# Designing a minibinder against L-dopachrome isomerase

The target is L-dopachrome isomerase from Ditrysia.

Target sequence: MPLLRIFTNVPKNKIPKDFVDKVMPVMVAALGKPVEKMICVISGDTPVSFAGQSQEPAAVADLVSIGSLGPDENQRITRALSQFIQKEIGVPSNRSQEYGF

Starting binder sequence: MSVKDKVYDYLREALGDKGLKVVSAGPVSDDGEKIRFGVIAKESEDSEDEFFYMAIYDPKTDEFELESLDN

Backbone model:
Amino acid sequence: MPLLRIFTNVPKNKIPKDFVDKVMPVMVAALGKPVEKMICVISGDTPVSFAGQSQEPAAVADLVSIGSLGPDENQRITRALSQFIQKEIGVPSNRSQEYGF
Amino acid sequence: MSVKDKVYDYLREALGDKGLKVVSAGPVSDDGEKIRFGVIAKESEDSEDEFFYMAIYDPKTDEFELESLDN
Repeated sequence: MPLLRIFTNVPKNKIPKDFVDKVMPVMVAALGKPVEKMICVISGDTPVSFAGQSQEPAAVADLVSIGSLGPDENQRITRALSQFIQKEIGVPSNRSQEYGF
Repeated sequence: MSVKDKVYDYLREALGDKGLKVVSAGPVSDDGEKIRFGVIAKESEDSEDEFFYMAIYDPKTDEFELESLDN
């Protein structure tokens, strides 16, 4: 079962309540195919040090059990997720990192 | 014409009216009443800024709606 986990130092009250609902269609769009039974979690108010800096907004995303992906799919997912995170919670794309591909 | 072909034709026109091009789209759900697609768009091939939509198809009316997924 695919799992997307996002950890951020952005305060919980600055994270839209519908973030986890909206991120699933974004992931499906990036893949170009359905994703069965994905679980999406976001944890705010979590200390994050990104390249030795912990005071500016940052996020890390871990994608588990999404299956085998090609280079184009990996690039689309990384770009889309970083852009969505930036638009929804204000983390600059150069302080957002995705793993698990 | 398949629903997949129909959604891309619709998206090219609807997003084109917004000055956007389709990057990719994928089927989210089909509940027997509506078919929903996640959509990624951008202004140009070199643009890094992306826009996120849900396209909603009603097979009874052969009509589409477009909703923004971001702010």

All structures and binding outcomes here are computed predictions, not laboratory measurements.

1. Is predicted binding worse or better with S24→H and I40→M in the starting binder, our first template? Far worse. In the template, S24 hydrogen-bonds to the backbone of target A29, and I40 rests on target A29 and A30. The mutant has no reliable placement on the target, so its contacts cannot show which substitution is responsible.

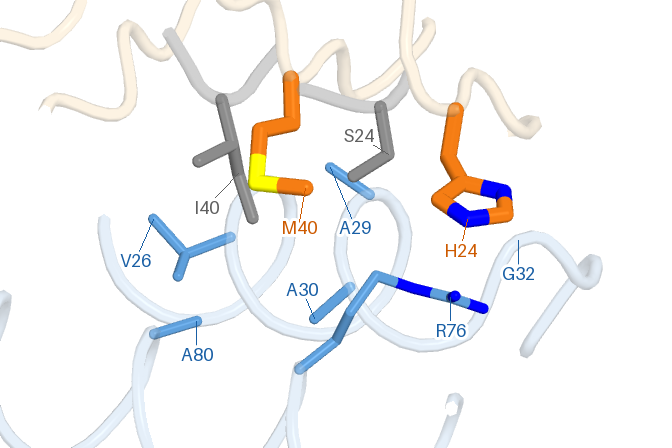
S24→H and I40→M near target A29, A30 and G32, with old side chains gray, new ones orange and target residues blue. These views use one predicted model apiece and draw its polar contacts as dashes; the text goes by what most predictions agree on, which may be fewer bonds.

2. What is the expected binding outcome of F52→D and L69→M? Probably greatly diminished binding. Binder F52 sits against target V26, A80, Q83 and F84, while binder L69 meets target K22 and P25. The mutant's position is uncertain. Putting a charge on a largely nonpolar patch is a likely cause, though the methionine may contribute.

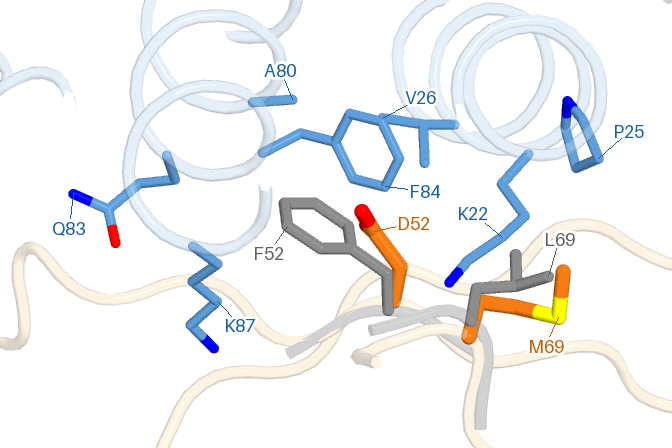
F52→D and L69→M, laid onto the template's pose, near target K22, P25, V26 and F84.

3. Is E50→L with D70→A an upgrade? Yes, a predicted upgrade, and this mutant becomes the template. Binder L50 keeps the loop's contacts with target R79, Q83 and K87 and adds A80. Binder A70 trades a salt bridge to target K87 for packing against F84 and E88. Nearby, binder E48 gains a backbone hydrogen bond to target Q83, while binder N71 loses one to target E88. Nonpolar side chains seem to suit this helix, but neither substitution can be credited alone.

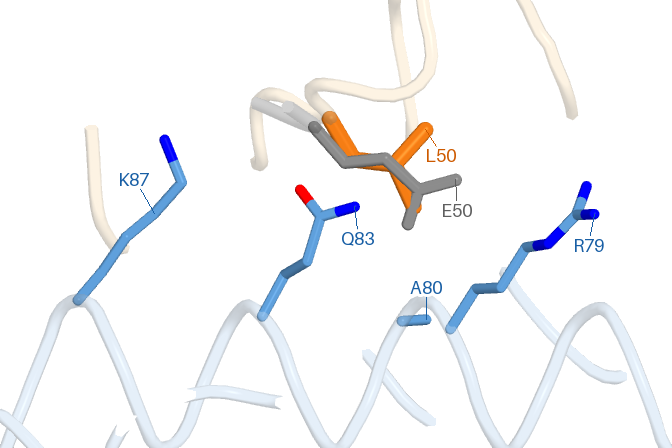
E50→L beside target R79, A80, Q83 and K87.

4. Should L69→F be avoided? Yes, predicted binding drops. Binder L69 lies against target K22 and P25, and its backbone hydrogen-bonds to K22. Phenylalanine also reaches target V26 and F84 but loses that bond. The ring may displace the loop, costing more than the extra packing returns.

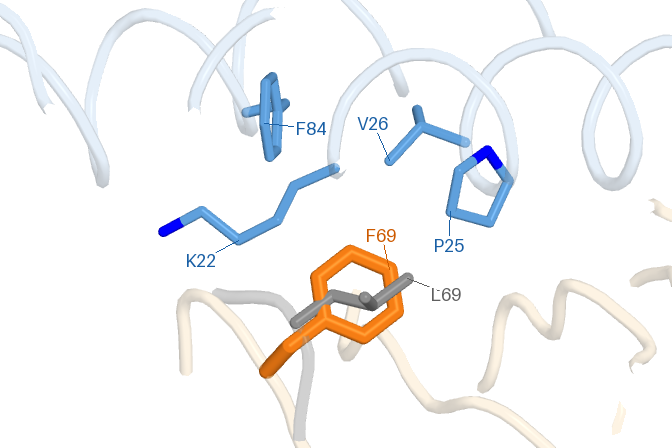
L69→F among target K22, P25, V26 and F84.

5. Gain, loss or no change from G38→V and E48→Q? A large predicted loss. Binder G38, on the second strand, only grazes target P25 and A29, and binder E48 bonds to target Q83 through its backbone. The mutant cannot be placed reliably. Glutamine could make the same backbone bond, so crowding by valine is the likelier explanation, though unproven.

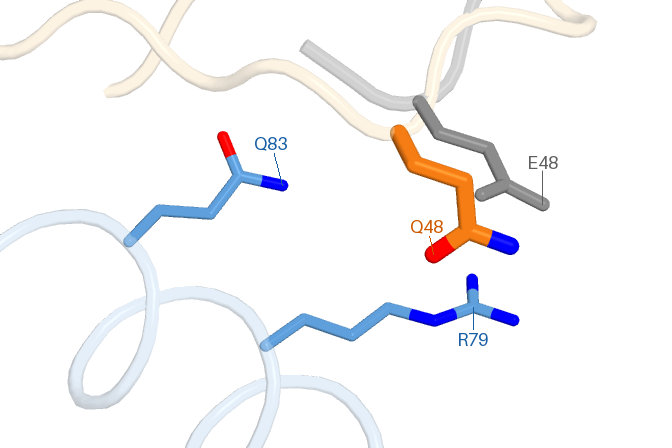
E48→Q, laid onto the template's pose, near target R79 and Q83.

6. Is binding to the target worse or better with E45→P? Neither; it is predicted to be about the same. Neither residue makes a lasting target contact from this binder loop, which apparently tolerates proline's rigidity. The template keeps E45.

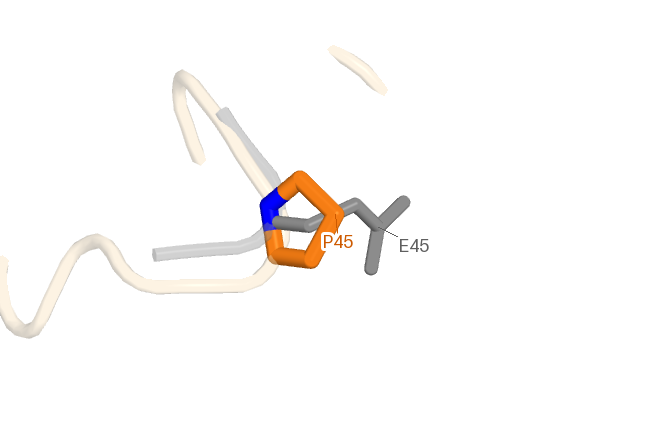
E45→P, with no target residue close enough to be drawn.

7. What is the expected binding outcome of G26→A? Probably improved binding, and A26 joins the template. Glycine, on the binder's first strand, just brushes target V28 and A29, whereas alanine settles against target V28, G32 and K33. Its methyl group seems to fill a small gap, and the gain comes even though binder M54 loses contact with target P25.

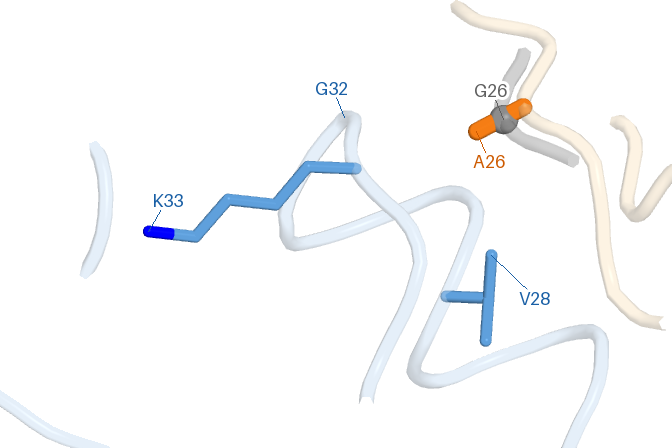
G26→A beside target V28, G32 and K33.

8. Is A26→L with L69→M an upgrade? No, a steep predicted downgrade. Binder A26 fits against target V28, G32 and K33, and binder L69 against target K22 and P25, but the mutant has no dependable bound arrangement. Leucine may overfill the space at 26. However, L69→M also appears in mutant 2 and cannot be cleared of blame.

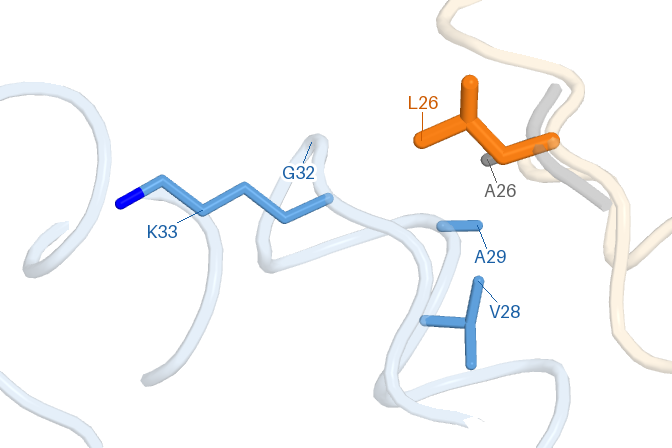
A26→L near target V28, A29, G32 and K33.

9. Should A26→G with I40→R be avoided? Yes, predicted binding drops sharply. The mutant's position is uncertain, but glycine undoes the gain of mutant 7. Arginine probably adds to the damage by bringing a long, charged side chain to target A29 and A30, where isoleucine makes nonpolar contact.

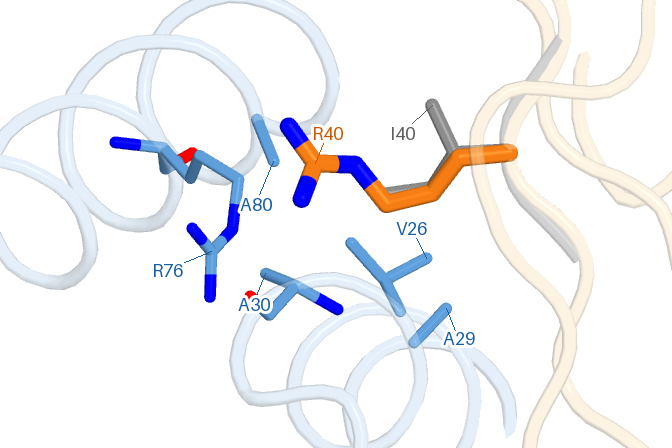
I40→R, laid onto the template's pose, near target A29, A30 and R76.

10. Gain, loss or no change from A26→L and F52→H? A large loss in modelled binding. Binder L26 still meets target G32 and K33 but loses V28. Binder H52 keeps target V26 and A80 and hydrogen-bonds to the A80 backbone, yet gives up Q83, F84 and K87. The lost packing seems to outweigh both that bond and a new salt bridge from binder E48 to target R79.

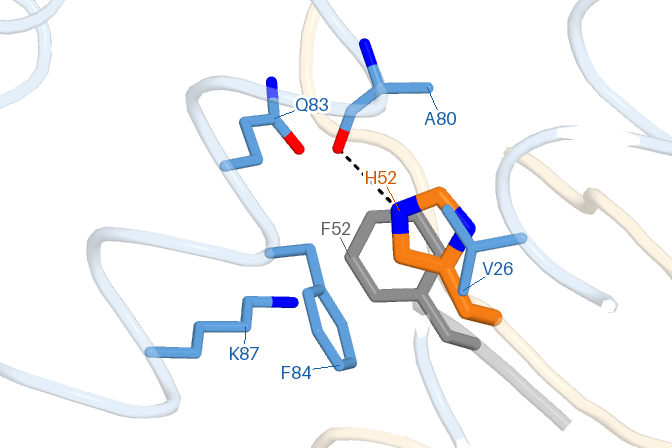
F52→H among target V26, A80, Q83, F84 and K87.

11. Is binding worse or better with L50→M and F51→L? Neither; the prediction is essentially unchanged, and the template stays. Binder M50 reproduces leucine's contacts with target R79, A80, Q83 and K87, as a nonpolar residue of similar size might. Binder position 51 only skims target K87 either way. A salt bridge from binder E48 to target R79 appears without evident benefit.

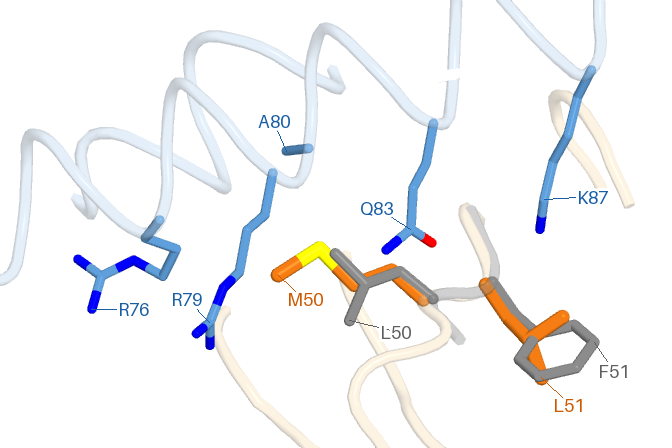
L50→M and F51→L near target R79, A80, Q83 and K87.

12. What is the expected binding outcome of A26→W and F52→Y? Probably much weaker binding. No trustworthy placement emerges, so any explanation rests on the template. Tryptophan is probably too bulky for alanine's niche by target V28, G32 and K33, and tyrosine brings a hydroxyl to the nonpolar patch around target V26 and F84. Either could be responsible.

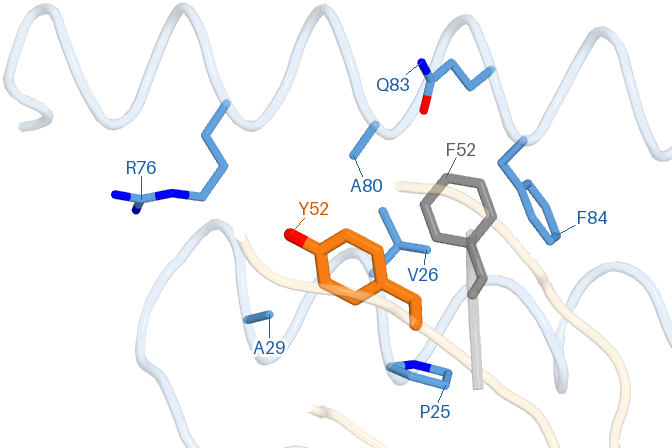
F52→Y near target V26, A80, Q83 and F84.

13. Is F52→Y with A70→D an upgrade? No, a major predicted downgrade. Binder Y52 hydrogen-bonds to the backbone of target A80 and F84 but no longer packs against A80 or K87. Binder D70 regains its salt bridge to target K87 and surrenders alanine's packing with F84, K87 and E88. Binder N71 adds hydrogen bonds to target K22 and E88. Again, polar contacts seem a poor exchange for close packing, though each substitution's share is unknown.

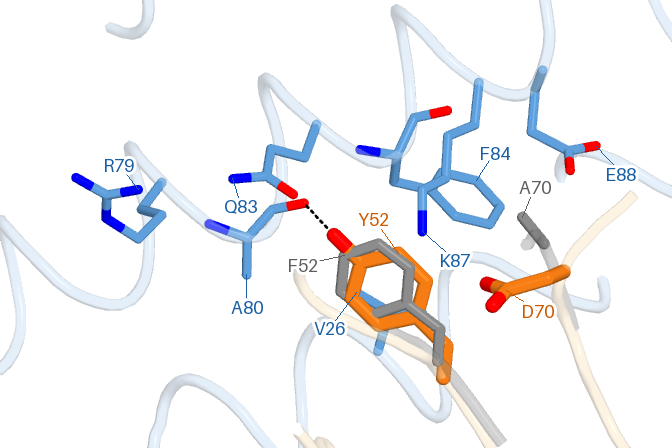
F52→Y and A70→D beside target A80, F84, K87 and E88.

14. Should L50→H with F51→Y be avoided? Yes, computed binding falls. Binder H50 keeps the backbone hydrogen bonds and adds a side-chain bond to target Q83, but loses target A80. Binder A70 also slips away from target K87. Since binder position 51 remains marginal to the interface, the polar residue at 50 is the likelier cause.

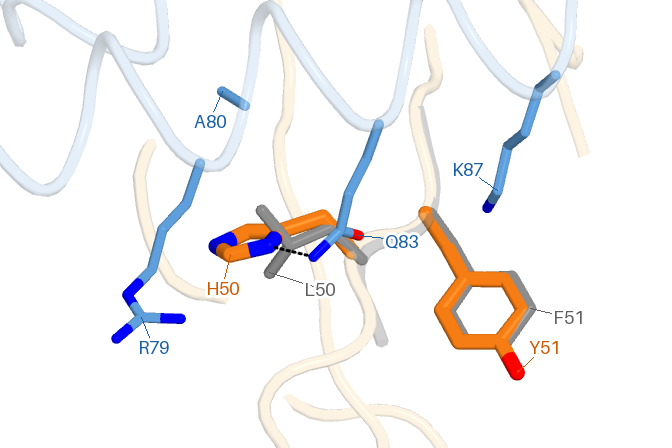
L50→H and F51→Y near target R79, A80, Q83 and K87.

15. Gain, loss or no change from P27→F and L50→V? A predicted loss. Binder F27 leans on target P34 just as proline does. Binder V50 still touches target Q83 but loses R79, A80 and the backbone hydrogen bond to Q83. Valine may be too short for this site, although the substitutions are not tested separately.

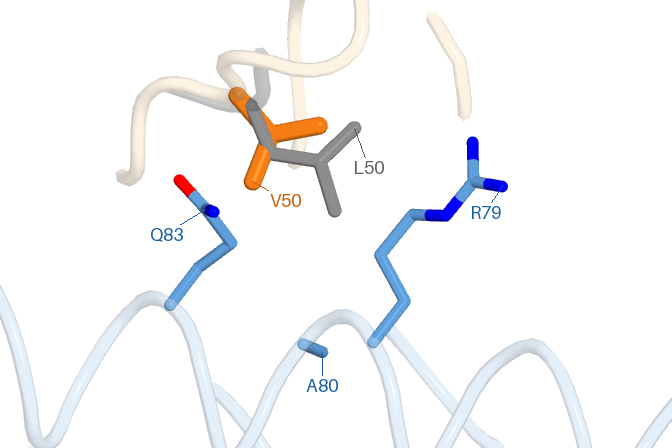
L50→V beside target R79, A80 and Q83.

16. Is predicted binding worse or better with P27→K and D49→E? Better, and both enter the template. Binder K27 has only glancing contact with target V28 and P34, giving up proline's packing. Binder D49 hardly reaches target Q83, but the longer E49 forms a salt bridge with target K87, and binder M54 returns to target P25. The bridge plausibly helps, though a contribution from the lysine cannot be excluded.

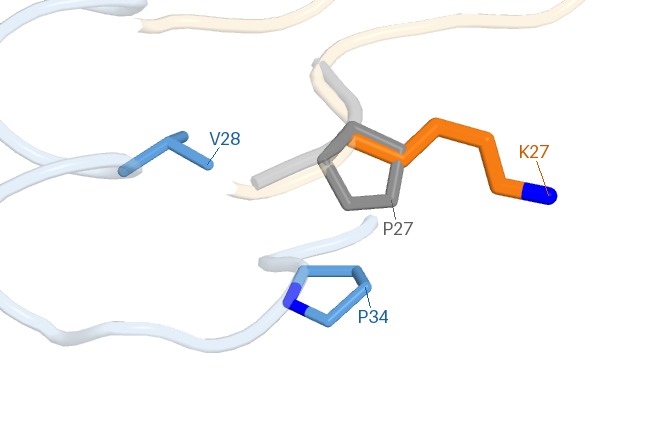
P27→K near target V28 and P34.

17. What is the expected binding outcome of D5→E and V7→A? Probably unchanged binding. Both positions lie in the binder's first helix and make no consistent target contact before or after, which likely explains the result. Neither substitution is kept.

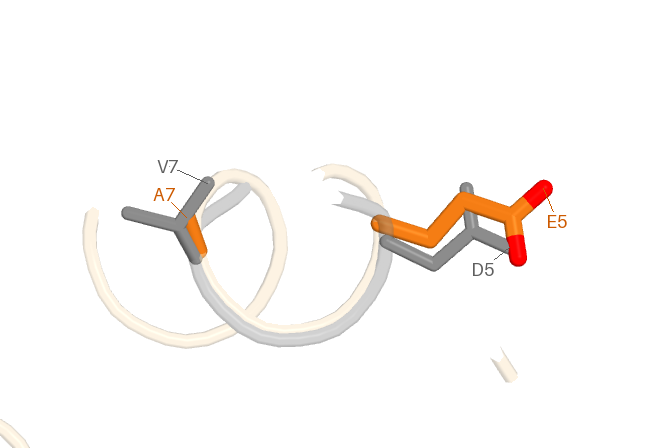
D5→E and V7→A, with no target residue near enough to be drawn.

18. Is S47→A with E48→D an upgrade? No, more of a predicted sidegrade, so the template stands. Binder position 47 has no stable target contact in either form. Binder D48 keeps the backbone hydrogen bond to target Q83 and adds a salt bridge to target R79. As in mutant 11, pairing with this arginine brings no clear gain, perhaps because water competes for the charges.

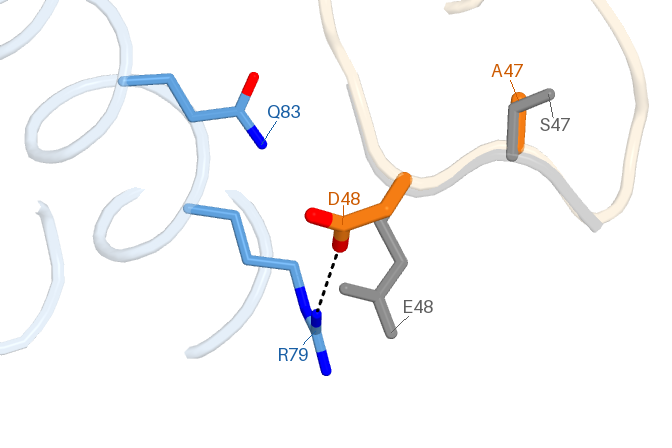
S47→A and E48→D near target R79 and Q83.

19. Should M54→Y with A70→Y be avoided? Yes, binding is predicted to drop. Binder Y54 still meets target P25, and binder Y70 still meets target F84, K87 and E88. The contacts do not explain the loss, though the larger rings may fit less comfortably.

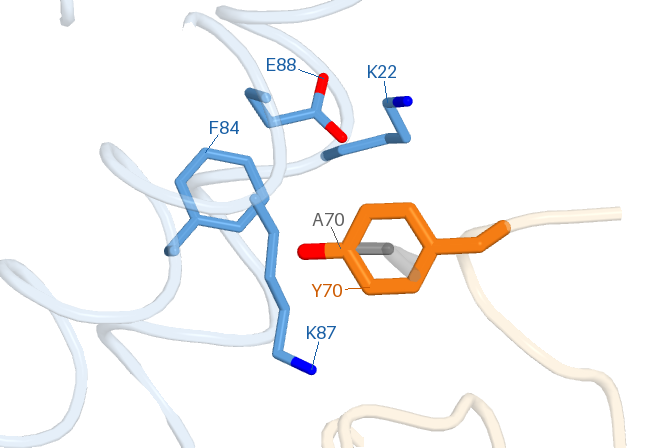
A70→Y beside target K22, F84, K87 and E88.

The best design overall is mutant 16, which is predicted to bind far better than the start. It carries G26→A, P27→K, D49→E, E50→L and D70→A.

Final binder sequence: MSVKDKVYDYLREALGDKGLKVVSAAKVSDDGEKIRFGVIAKESEDSEELFFYMAIYDPKTDEFELESLAN

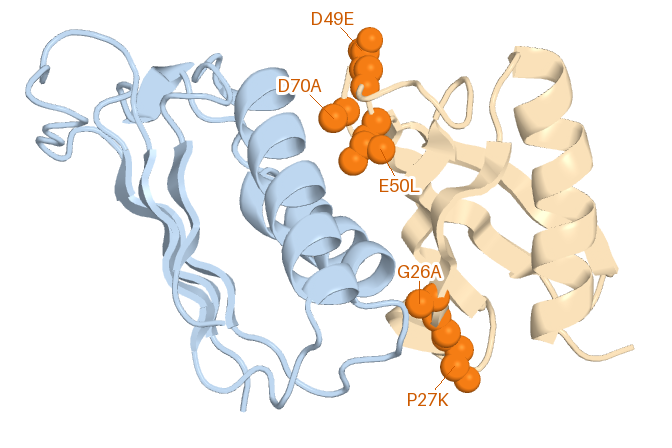
The whole final complex, with the target pale blue, the binder pale orange and side chains that differ from the start as orange spheres.

The predictions favor a binder that lays closely fitting nonpolar side chains against the target's helices. On the binder's third strand, they favor F52 against target V26, A80, Q83, F84 and K87. Every mutant with aspartate, histidine or tyrosine there fares far worse, though each carries a second substitution. On the first strand, alanine at 26 beats glycine, while mutants with leucine or tryptophan do badly. Binder S24, V28, I40 and M54 complete the contact with the target stretch from M24 to A30.

In the binder's loops, the predictions favor leucine or methionine at 50, both nonpolar and long enough to reach target A80, with backbone hydrogen bonds to target Q83 and K87. They prefer leucine over phenylalanine at 69. On the evidence of paired substitutions, they also favor a small alanine at 70, and glutamate at 49 (alongside lysine at 27) to bridge to target K87.

The predictions argue against adding bulk at binder positions 26 and 69, and possibly at 24, 38, 40, 54 and 70. They also argue against giving up nonpolar packing at 50, 52 or 70 for a hydrogen bond or salt bridge.